A nanobody against a Hyellaceae response regulator

The starting design is a nanobody that sits against a largely helical patch on a two-component system response regulator from Hyellaceae, using all three CDRs and part of its framework. All structures and binding outcomes here are computed, with no experiment behind them. Numbering runs sequentially along each chain.

Target: MKNLLIVEDSFIDLNNFIPLFLRKGFNVLITRSGAEALRIIENSPPDIILLDVILPDISGFNVCQRLKQKAATKNIPVVICSIRKSEIEQFWGLKIGANAYLTKPVGQENLVNTIDRLVA

Starting binder: DVQLVESGGGSVQAGGSLRLSCAASGKTLSTYLVGWFRQAPGKEREGVAAGPGYSGIAYYADSVKGRFTVSLDNAENTVYLQMNSLKPEDTALYYCAAVEVSDPFDFSPDDDEYWGQGTQVTVSS

Predicted starting complex, target first:
């Protein structure tokens, strides 16, 4: 069973994501803040992270960047999924080490296929 | 809103150097994520570099890594792209672009992406 950490502040998106990944057999962990996400990941590294850029405390870019700079966490796949869709942000997200950048609204098949490919 | 004006383009022989400037007015670039993009004739626009902006860190396309460097001058509100060891393949129209990074406590995020009009770089030989 693979552990998926969802870092997401939107209740609407959480309500869409949680049932989807539970049905796919993931153990789903959730946090709504970037600082808590970093703490959780350091204590119990997940197999993959679904990460929004817009968080209440620090940006998801900052979270991803910190994870990819540390040897203990840099190999954990990070999928950014966010309404932030500019060319600059997509270029930046991939260059800081995100393994995929999906823009909302995202199709359920696309989201699941991306996560399955990266966690395999 | 921010307005961006690129300058510093020109013609140079392979192996030469150019320094592009992206001067901003309206808002300080230190609160923006800034990127450089380029478009050669008949090709899609591609990313070249991003940063250092608000984070102090810059990233580069693999094709320019080690040859290009970005920097920010806060006093002049200007981002520079230093291009060394230029190759004919670097010939393109170069654009700077900026997007405001949302403050976590700002509930009216500005997703607008601002673009300059571009400056031509031509590398011959």
């Amino acid at each position: 069973m693979k552990n998926l950490l969802i870092v997401e502040d939107s209740f609407i998106d959480l309500n869409n994501f949680i049932p989807l990944f539970l049905r796919k057999g993931f153990n789903v962990l959730i946090t709504r803040s970037g600082a808590e996400a970093l703490r959780i990941i350091e204590n119990s590294p997940p197999d993959i992270i679904l990460l929004d850029v817009i968080l209440p405390d620090i940006s998801g870019f900052n979270v991803c960047q910190r994870l990819k700079q540390k040897a203990a966490t840099k190999n954990i796949p990070v999928v950014i999924c966010s309404i932030r869709k500019s060319e600059i942000e997509q270029f930046w997200g991939l260059k800081i080490g995100a393994n995929a950048y999906l823009t909302k609204p995202v199709g359920q098949e696309n989201l699941v296929n991306t996560i399955d490919r990266l966690v395999a | 809103d921010v307005q961006l004006v690129e300058s510093g383009g020109g013609s140079v022989q392979a192996g030469g150097s150019l320094r592009l400037s992206c001067a901003a007015s309206g808002k300080t670039l230190s609160t923006y994520l800034v990127g450089w993009f380029r478009q050669a004739p008949g090709k899609e626009r591609e990313g070249v570099a991003a940063g250092p902006g608000y984070s102090g860190i810059a990233y580069y396309a693999d094709s320019v890594k080690g040859r290009f460097t970005v920097s920010l001058d806060n006093a002049e509100n200007t981002v520079y792209l230093q291009m060394n060891s230029l190759k004919p393949e670097d010939t393109a129209l170069y654009y700077c672009a900026a997007v405001e990074v949302s403050d976590p406590f700002d509930f009216s995020p500005d997703d607008d992406e601002y673009w300059g009009q571009g400056t031509q770089v031509t590398v011959s030989s």

The binder's Leu33, Phe37, Ala50, Ala97 and Val99 gather around the target's hydrophobic Ile88, Phe91 and Trp92. Binder Arg45 and Asp62 form salt bridges with target Glu87 and Lys95, respectively.

The first design has arginine in place of Tyr59 and tyrosine in place of Phe105. In CDR2, Tyr59 hydrogen-bonds to target Gln65 and lies against Trp92, Lys95 and Ile96; in CDR3, Phe105 grazes target Pro56. The pair is predicted to benefit binding and becomes the current lead. Arg59 stays against target Trp92 and Lys95 and hydrogen-bonds to the latter's backbone, while binder Phe107 reaches target Ile54. Tyr105 has no settled partner in this model, but neither change can be credited alone.

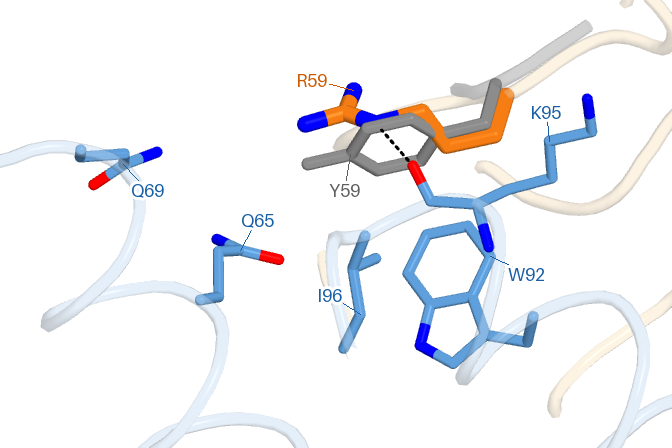
Arginine in place of Tyr59 near target Gln65, Trp92 and Lys95, with the old side chain gray, the new one orange and target residues blue. Each close-up shows one of several predicted models, with close polar atoms joined by dashes; only those that persist from model to model count as bonds in the text.

The next design puts isoleucine in place of Gly51, leucine in place of Ala97 and histidine in place of Glu113. Gly51 in CDR2 brushes target Trp92; in CDR3, Ala97 meets target Ile88, and Glu113 touches target Ser86 and hydrogen-bonds to the Glu87 backbone. Against the current lead, predicted binding is far weaker. The nanobody sits differently, with Leu97 on target Ile88 and Phe91, His113 on Ile88, and Ile51 unengaged. Added bulk or the lost hydrogen bond could be responsible.

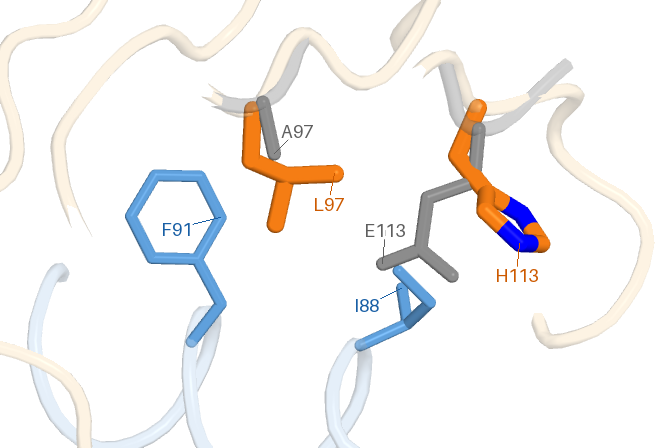
Histidine in place of Glu113 and leucine in place of Ala97 by target Ile88 and Phe91, with the old binder overlaid on the new pose.

Lysine in place of Ala50 comes with arginine in place of Gly51. Ala50, in CDR2, rests on target Phe91 and Trp92, and Gly51 skims Trp92. These changes greatly weaken predicted binding, and no reliable arrangement emerges. Long, charged side chains are probably hard to bury against those aromatic rings.

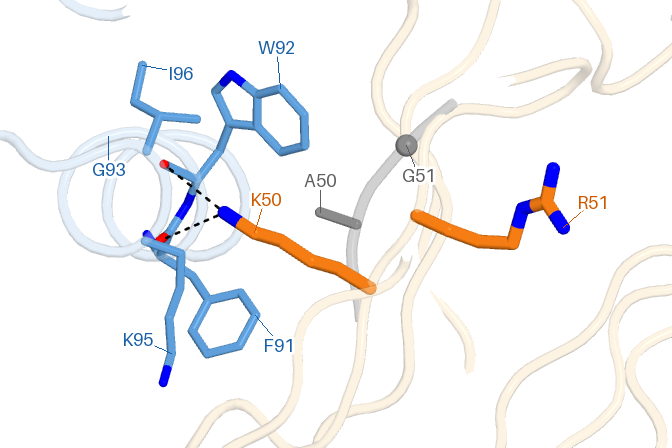
Lysine in place of Ala50 and arginine in place of Gly51, near target Phe91, Trp92 and Lys95.

Alanine in place of Leu33 shortens a CDR1 side chain that spans target Ile88, Glu89 and Trp92. This is predicted to be highly detrimental, and the binder can no longer be placed with confidence. As the only change, it suggests that leucine fills a central hydrophobic space that a methyl group cannot.

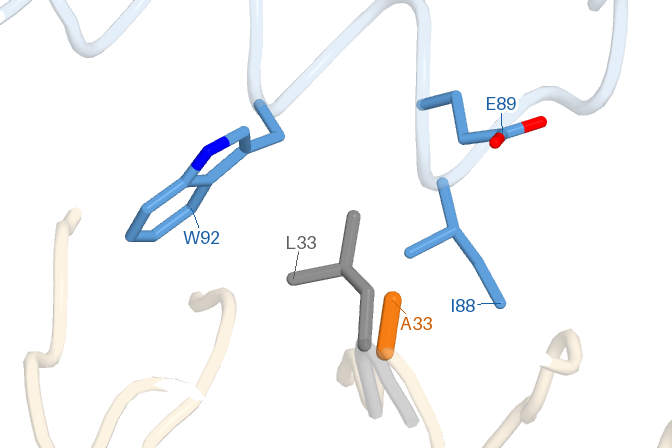
Alanine in place of Leu33, by target Ile88, Glu89 and Trp92.

Another design has leucine in place of Ala50, the residue on target Phe91 and Trp92, and asparagine in place of Val101, a CDR3 contact with target Glu89. Compared with the current lead, modelled binding is weaker. Leu50 keeps both aromatic partners, but Asn101 disengages and the binder shifts. Contacts appear with target Phe61, Phe91 and Lys95, while binder Leu33 and Val99 leave target Glu89 and binder Glu100 loses its backbone hydrogen bond to target Arg84. Even hydrophobic bulk at position 50 may push the binder out of register.

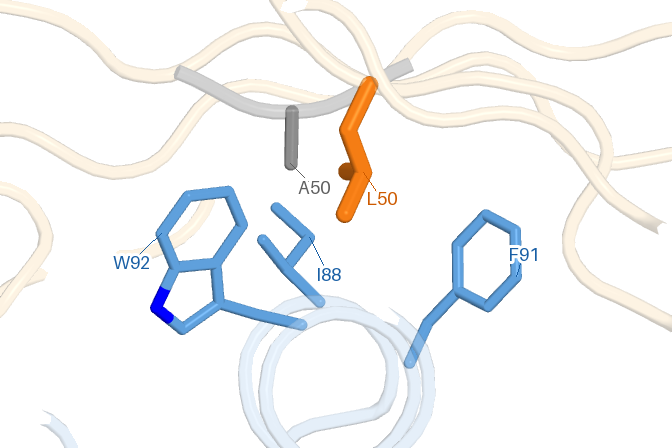
Leucine in place of Ala50, by target Ile88, Phe91 and Trp92.

Aspartate in place of Pro109 alters a CDR3 residue with no lasting target contact. It has essentially no effect on predicted binding and is not kept. The aspartate finds no partner either, which probably explains the indifference.

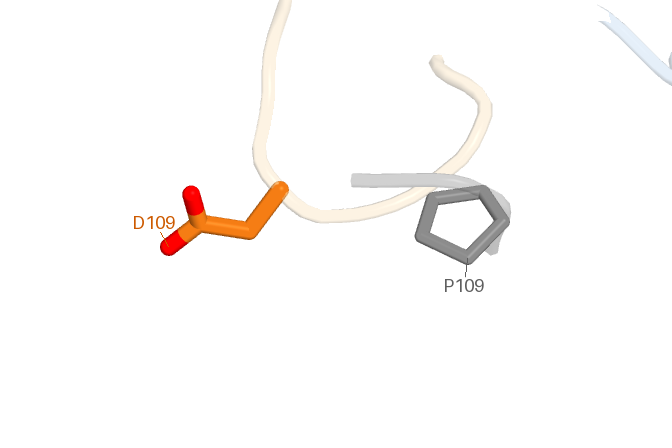
Aspartate in place of Pro109, with the old binder overlaid on the new pose and no target residue near enough to draw.

Next come tyrosine in place of Ala50, isoleucine in place of Val101 and serine in place of Asp103. Ala50 touches target Phe91 and Trp92, Val101 touches target Glu89, and Asp103 in CDR3 has no regular partner. The combination is predicted to be very harmful, leaving no trustworthy model of the complex. Crowding at position 50 is a reasonable suspicion, since lysine, leucine and tyrosine all accompany losses, though never as lone changes.

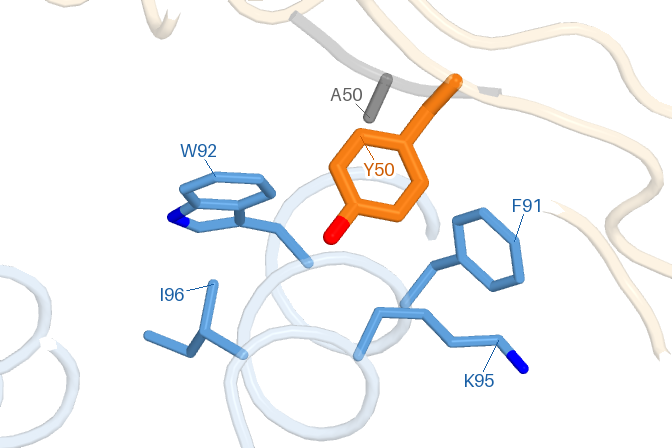
Tyrosine in place of Ala50, near target Phe91, Trp92, Lys95 and Ile96.

Threonine in place of Ile57 puts a smaller, polar residue where CDR2 leans on target Gln65 and Trp92. Predicted binding is about equivalent to that of the current lead, which stays. Thr57 only grazes Trp92; binder Phe107 gains target Arg84, and binder Leu33 loses target Glu89. The isoleucine's packing seems dispensable here.

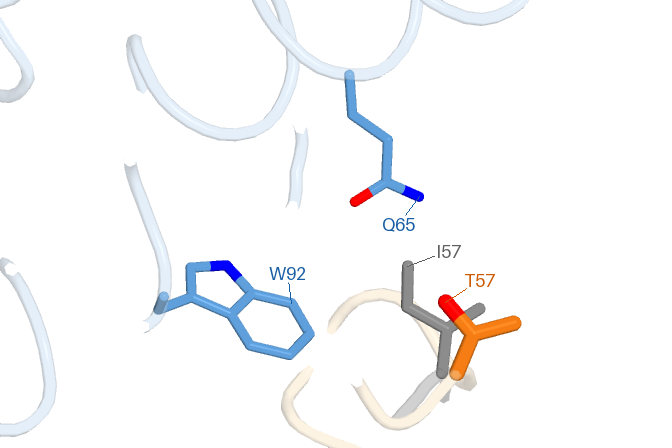
Threonine in place of Ile57, by target Gln65 and Trp92.

Tryptophan in place of Glu113 replaces the residue that meets target Ser86 and the Glu87 backbone. It sharply weakens predicted binding. The binder shifts, and Trp113 lies on target Ile88 without the hydrogen bond. As in the histidine design, a ring on Ile88 appears a poor substitute for that polar contact.

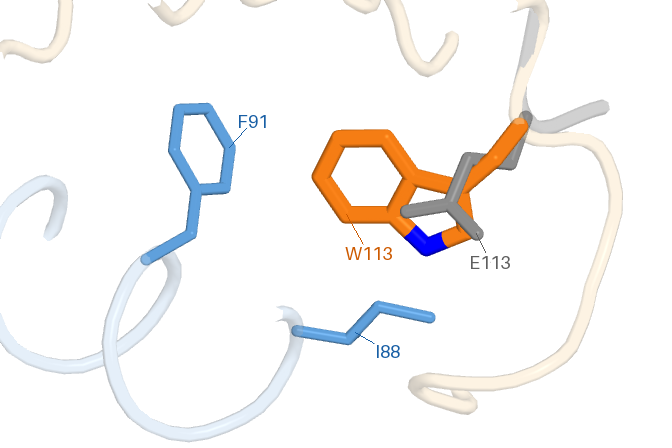
Tryptophan in place of Glu113 by target Ile88 and Phe91, with the old binder overlaid on the new pose.

Leucine in place of Gly51 adds a side chain where the binder just brushes target Trp92. It is predicted to be beneficial and gives the new current lead. Leu51 itself still hardly reaches Trp92, but binder Pro52 now rests on that ring and binder Tyr60 makes a backbone hydrogen bond to target Lys95, while binder Ala97 leaves target Ile88. The effect looks indirect, perhaps a reshaping of CDR2. Isoleucine and arginine here came with other changes, so their own effects are unknown.

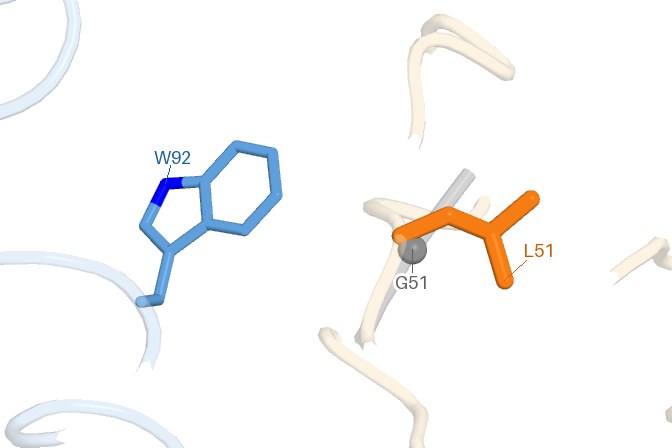
Leucine in place of Gly51, by target Trp92.

Histidine in place of Tyr54 is paired with arginine in place of Ser108. Tyr54 in CDR2 has no stable contact, and Ser108 in CDR3 skims target Arg84. Against the current lead, computed binding is much the same, and neither is kept. The new residues are no more engaged than the old, so both positions look peripheral.

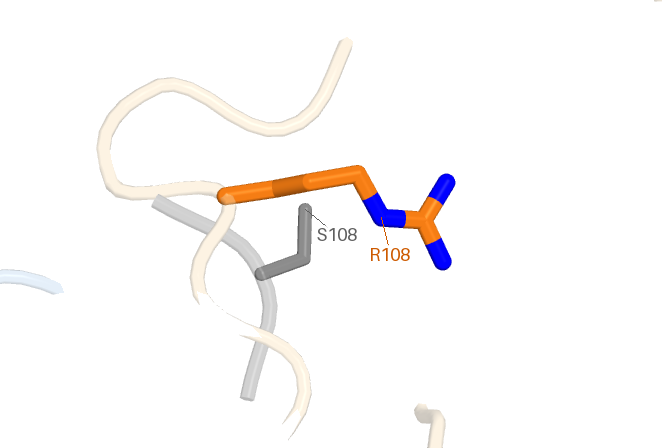
Arginine in place of Ser108, with no target residue near enough to draw.

The next design has proline in place of Leu33, lysine in place of Val99 and tryptophan in place of Glu113. Leu33 and CDR3's Val99 share target Ile88 and Glu89, Leu33 also meets Trp92, and Glu113 holds target Ser86 and Glu87. The changes severely weaken predicted binding, and no dependable placement is found. Replacing Leu33 or Glu113 alone is already costly, so the lysine's part cannot be judged.

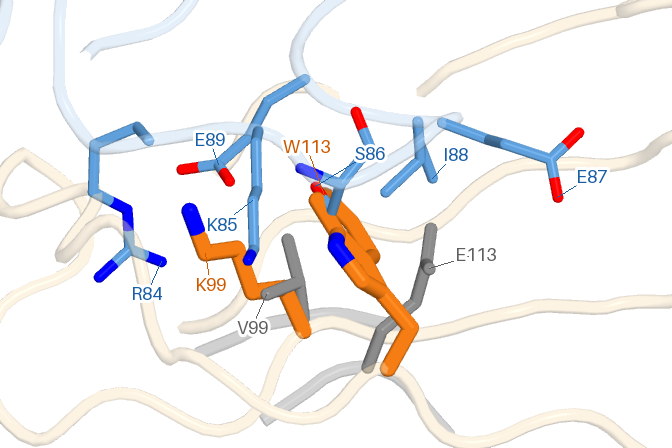
Tryptophan in place of Glu113 and lysine in place of Val99 near target Arg84 through Glu89, with the variant overlaid on the earlier design's pose.

Aspartate in place of Pro109 returns, now alongside Leu51, with the proline still unengaged. It is predicted to be neutral and is not carried forward. Again the aspartate makes no persistent contact.

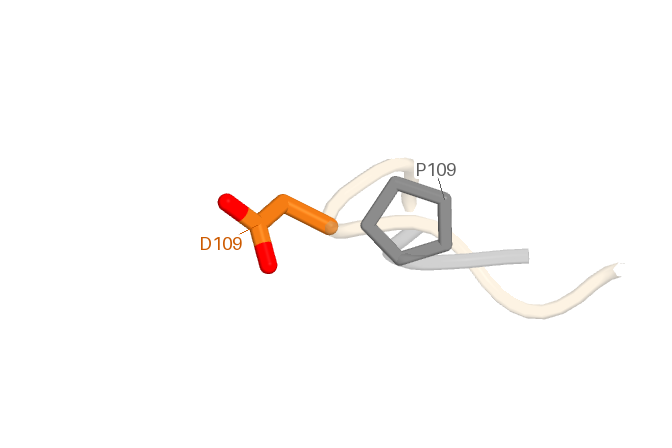
Aspartate in place of Pro109, with no target residue close enough to show.

Valine in place of Pro52 comes with threonine in place of Asp106 and aspartate in place of Pro109. Pro52 in CDR2 rests on target Trp92, while neither CDR3 residue has a consistent partner. Predicted binding is stronger, and this design becomes the current lead. Val52 stays on Trp92, joined by binder Ile57; Thr106 remains free, and Asp109 grazes target Arg84. Binder Asp103 now lies against target Ser59 and hydrogen-bonds to its backbone. The loops may have resettled, though no single change can claim the gain.

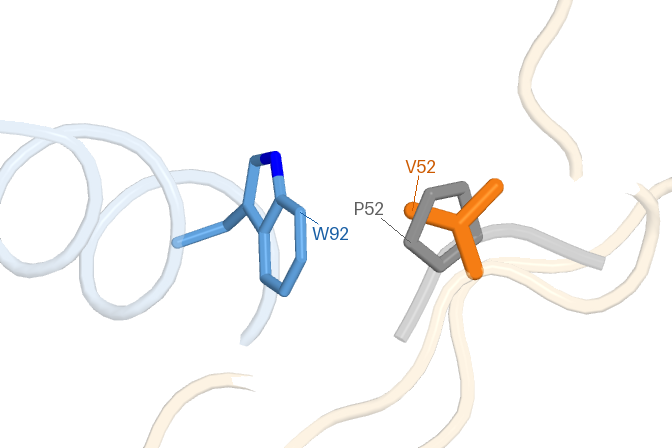
Valine in place of Pro52, by target Trp92.

Leucine in place of Val99 is combined with serine in place of Asp103. Val99 sits against target Ser86, Ile88 and Glu89, and Asp103 hydrogen-bonds to target Asn62 and the Ser59 backbone. The pair greatly weakens modelled binding. Leu99 keeps Ile88 and Glu89, but Ser103 lets go of the target. Although binder Arg59 regains its bond to the target Lys95 backbone, binder Leu33, Ala50 and Glu100 lose target Glu89, Ile88 and Arg84, respectively. Lost hydrogen bonds, crowding by leucine, or both may explain it.

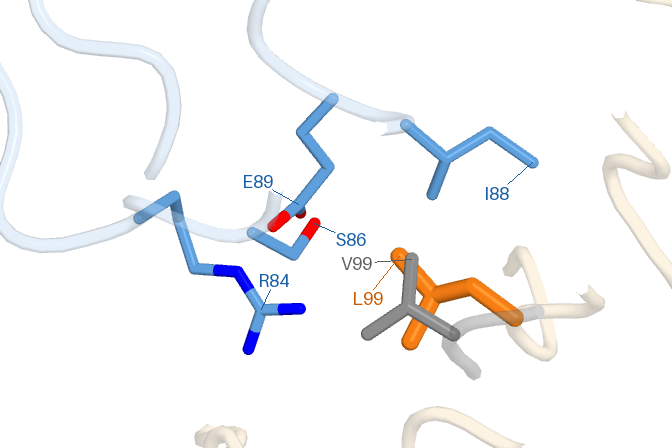
Leucine in place of Val99, by target Arg84, Ser86, Ile88 and Glu89.

The best design overall carries Leu51, Val52, Arg59, Tyr105, Thr106 and Asp109. Its interface is confidently modelled, and it is predicted to bind far better than the start.

Final binder: DVQLVESGGGSVQAGGSLRLSCAASGKTLSTYLVGWFRQAPGKEREGVAALVGYSGIARYADSVKGRFTVSLDNAENTVYLQMNSLKPEDTALYYCAAVEVSDPYTFSDDDDEYWGQGTQVTVSS

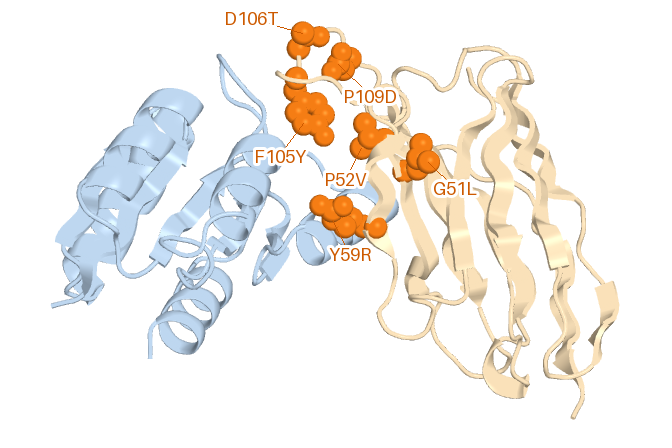
The final complex, with the target pale blue, the binder pale orange and side chains that differ from the start as orange spheres.

The predictions favor a closely fitted hydrophobic surface over target Ile88, Phe91 and Trp92: leucine at binder position 33 and, on less direct evidence, a small alanine at 50 and valine at 99. Leucine at 51 helps, apparently by positioning its CDR2 neighbors around Trp92.

Around that core, they favor polar partners: binder Glu113 on the target backbone at Glu87 and Ile88, binder Asp103 at target Ser59 and Asn62, and the untested salt bridges from binder Arg45 and Asp62. In the final model, binder Pro104 and Tyr105 also cover the target stretch from Val53 to Phe61, with the tyrosine hydrogen-bonding to target Glu89. Binder positions 54, 57, 108 and 109 tolerate the changes tried. The predictions argue against trimming Leu33 or putting a ring at 113 and, more tentatively, against adding bulk or charge at 50 and 99, enlarging Ala97 or shortening Asp103.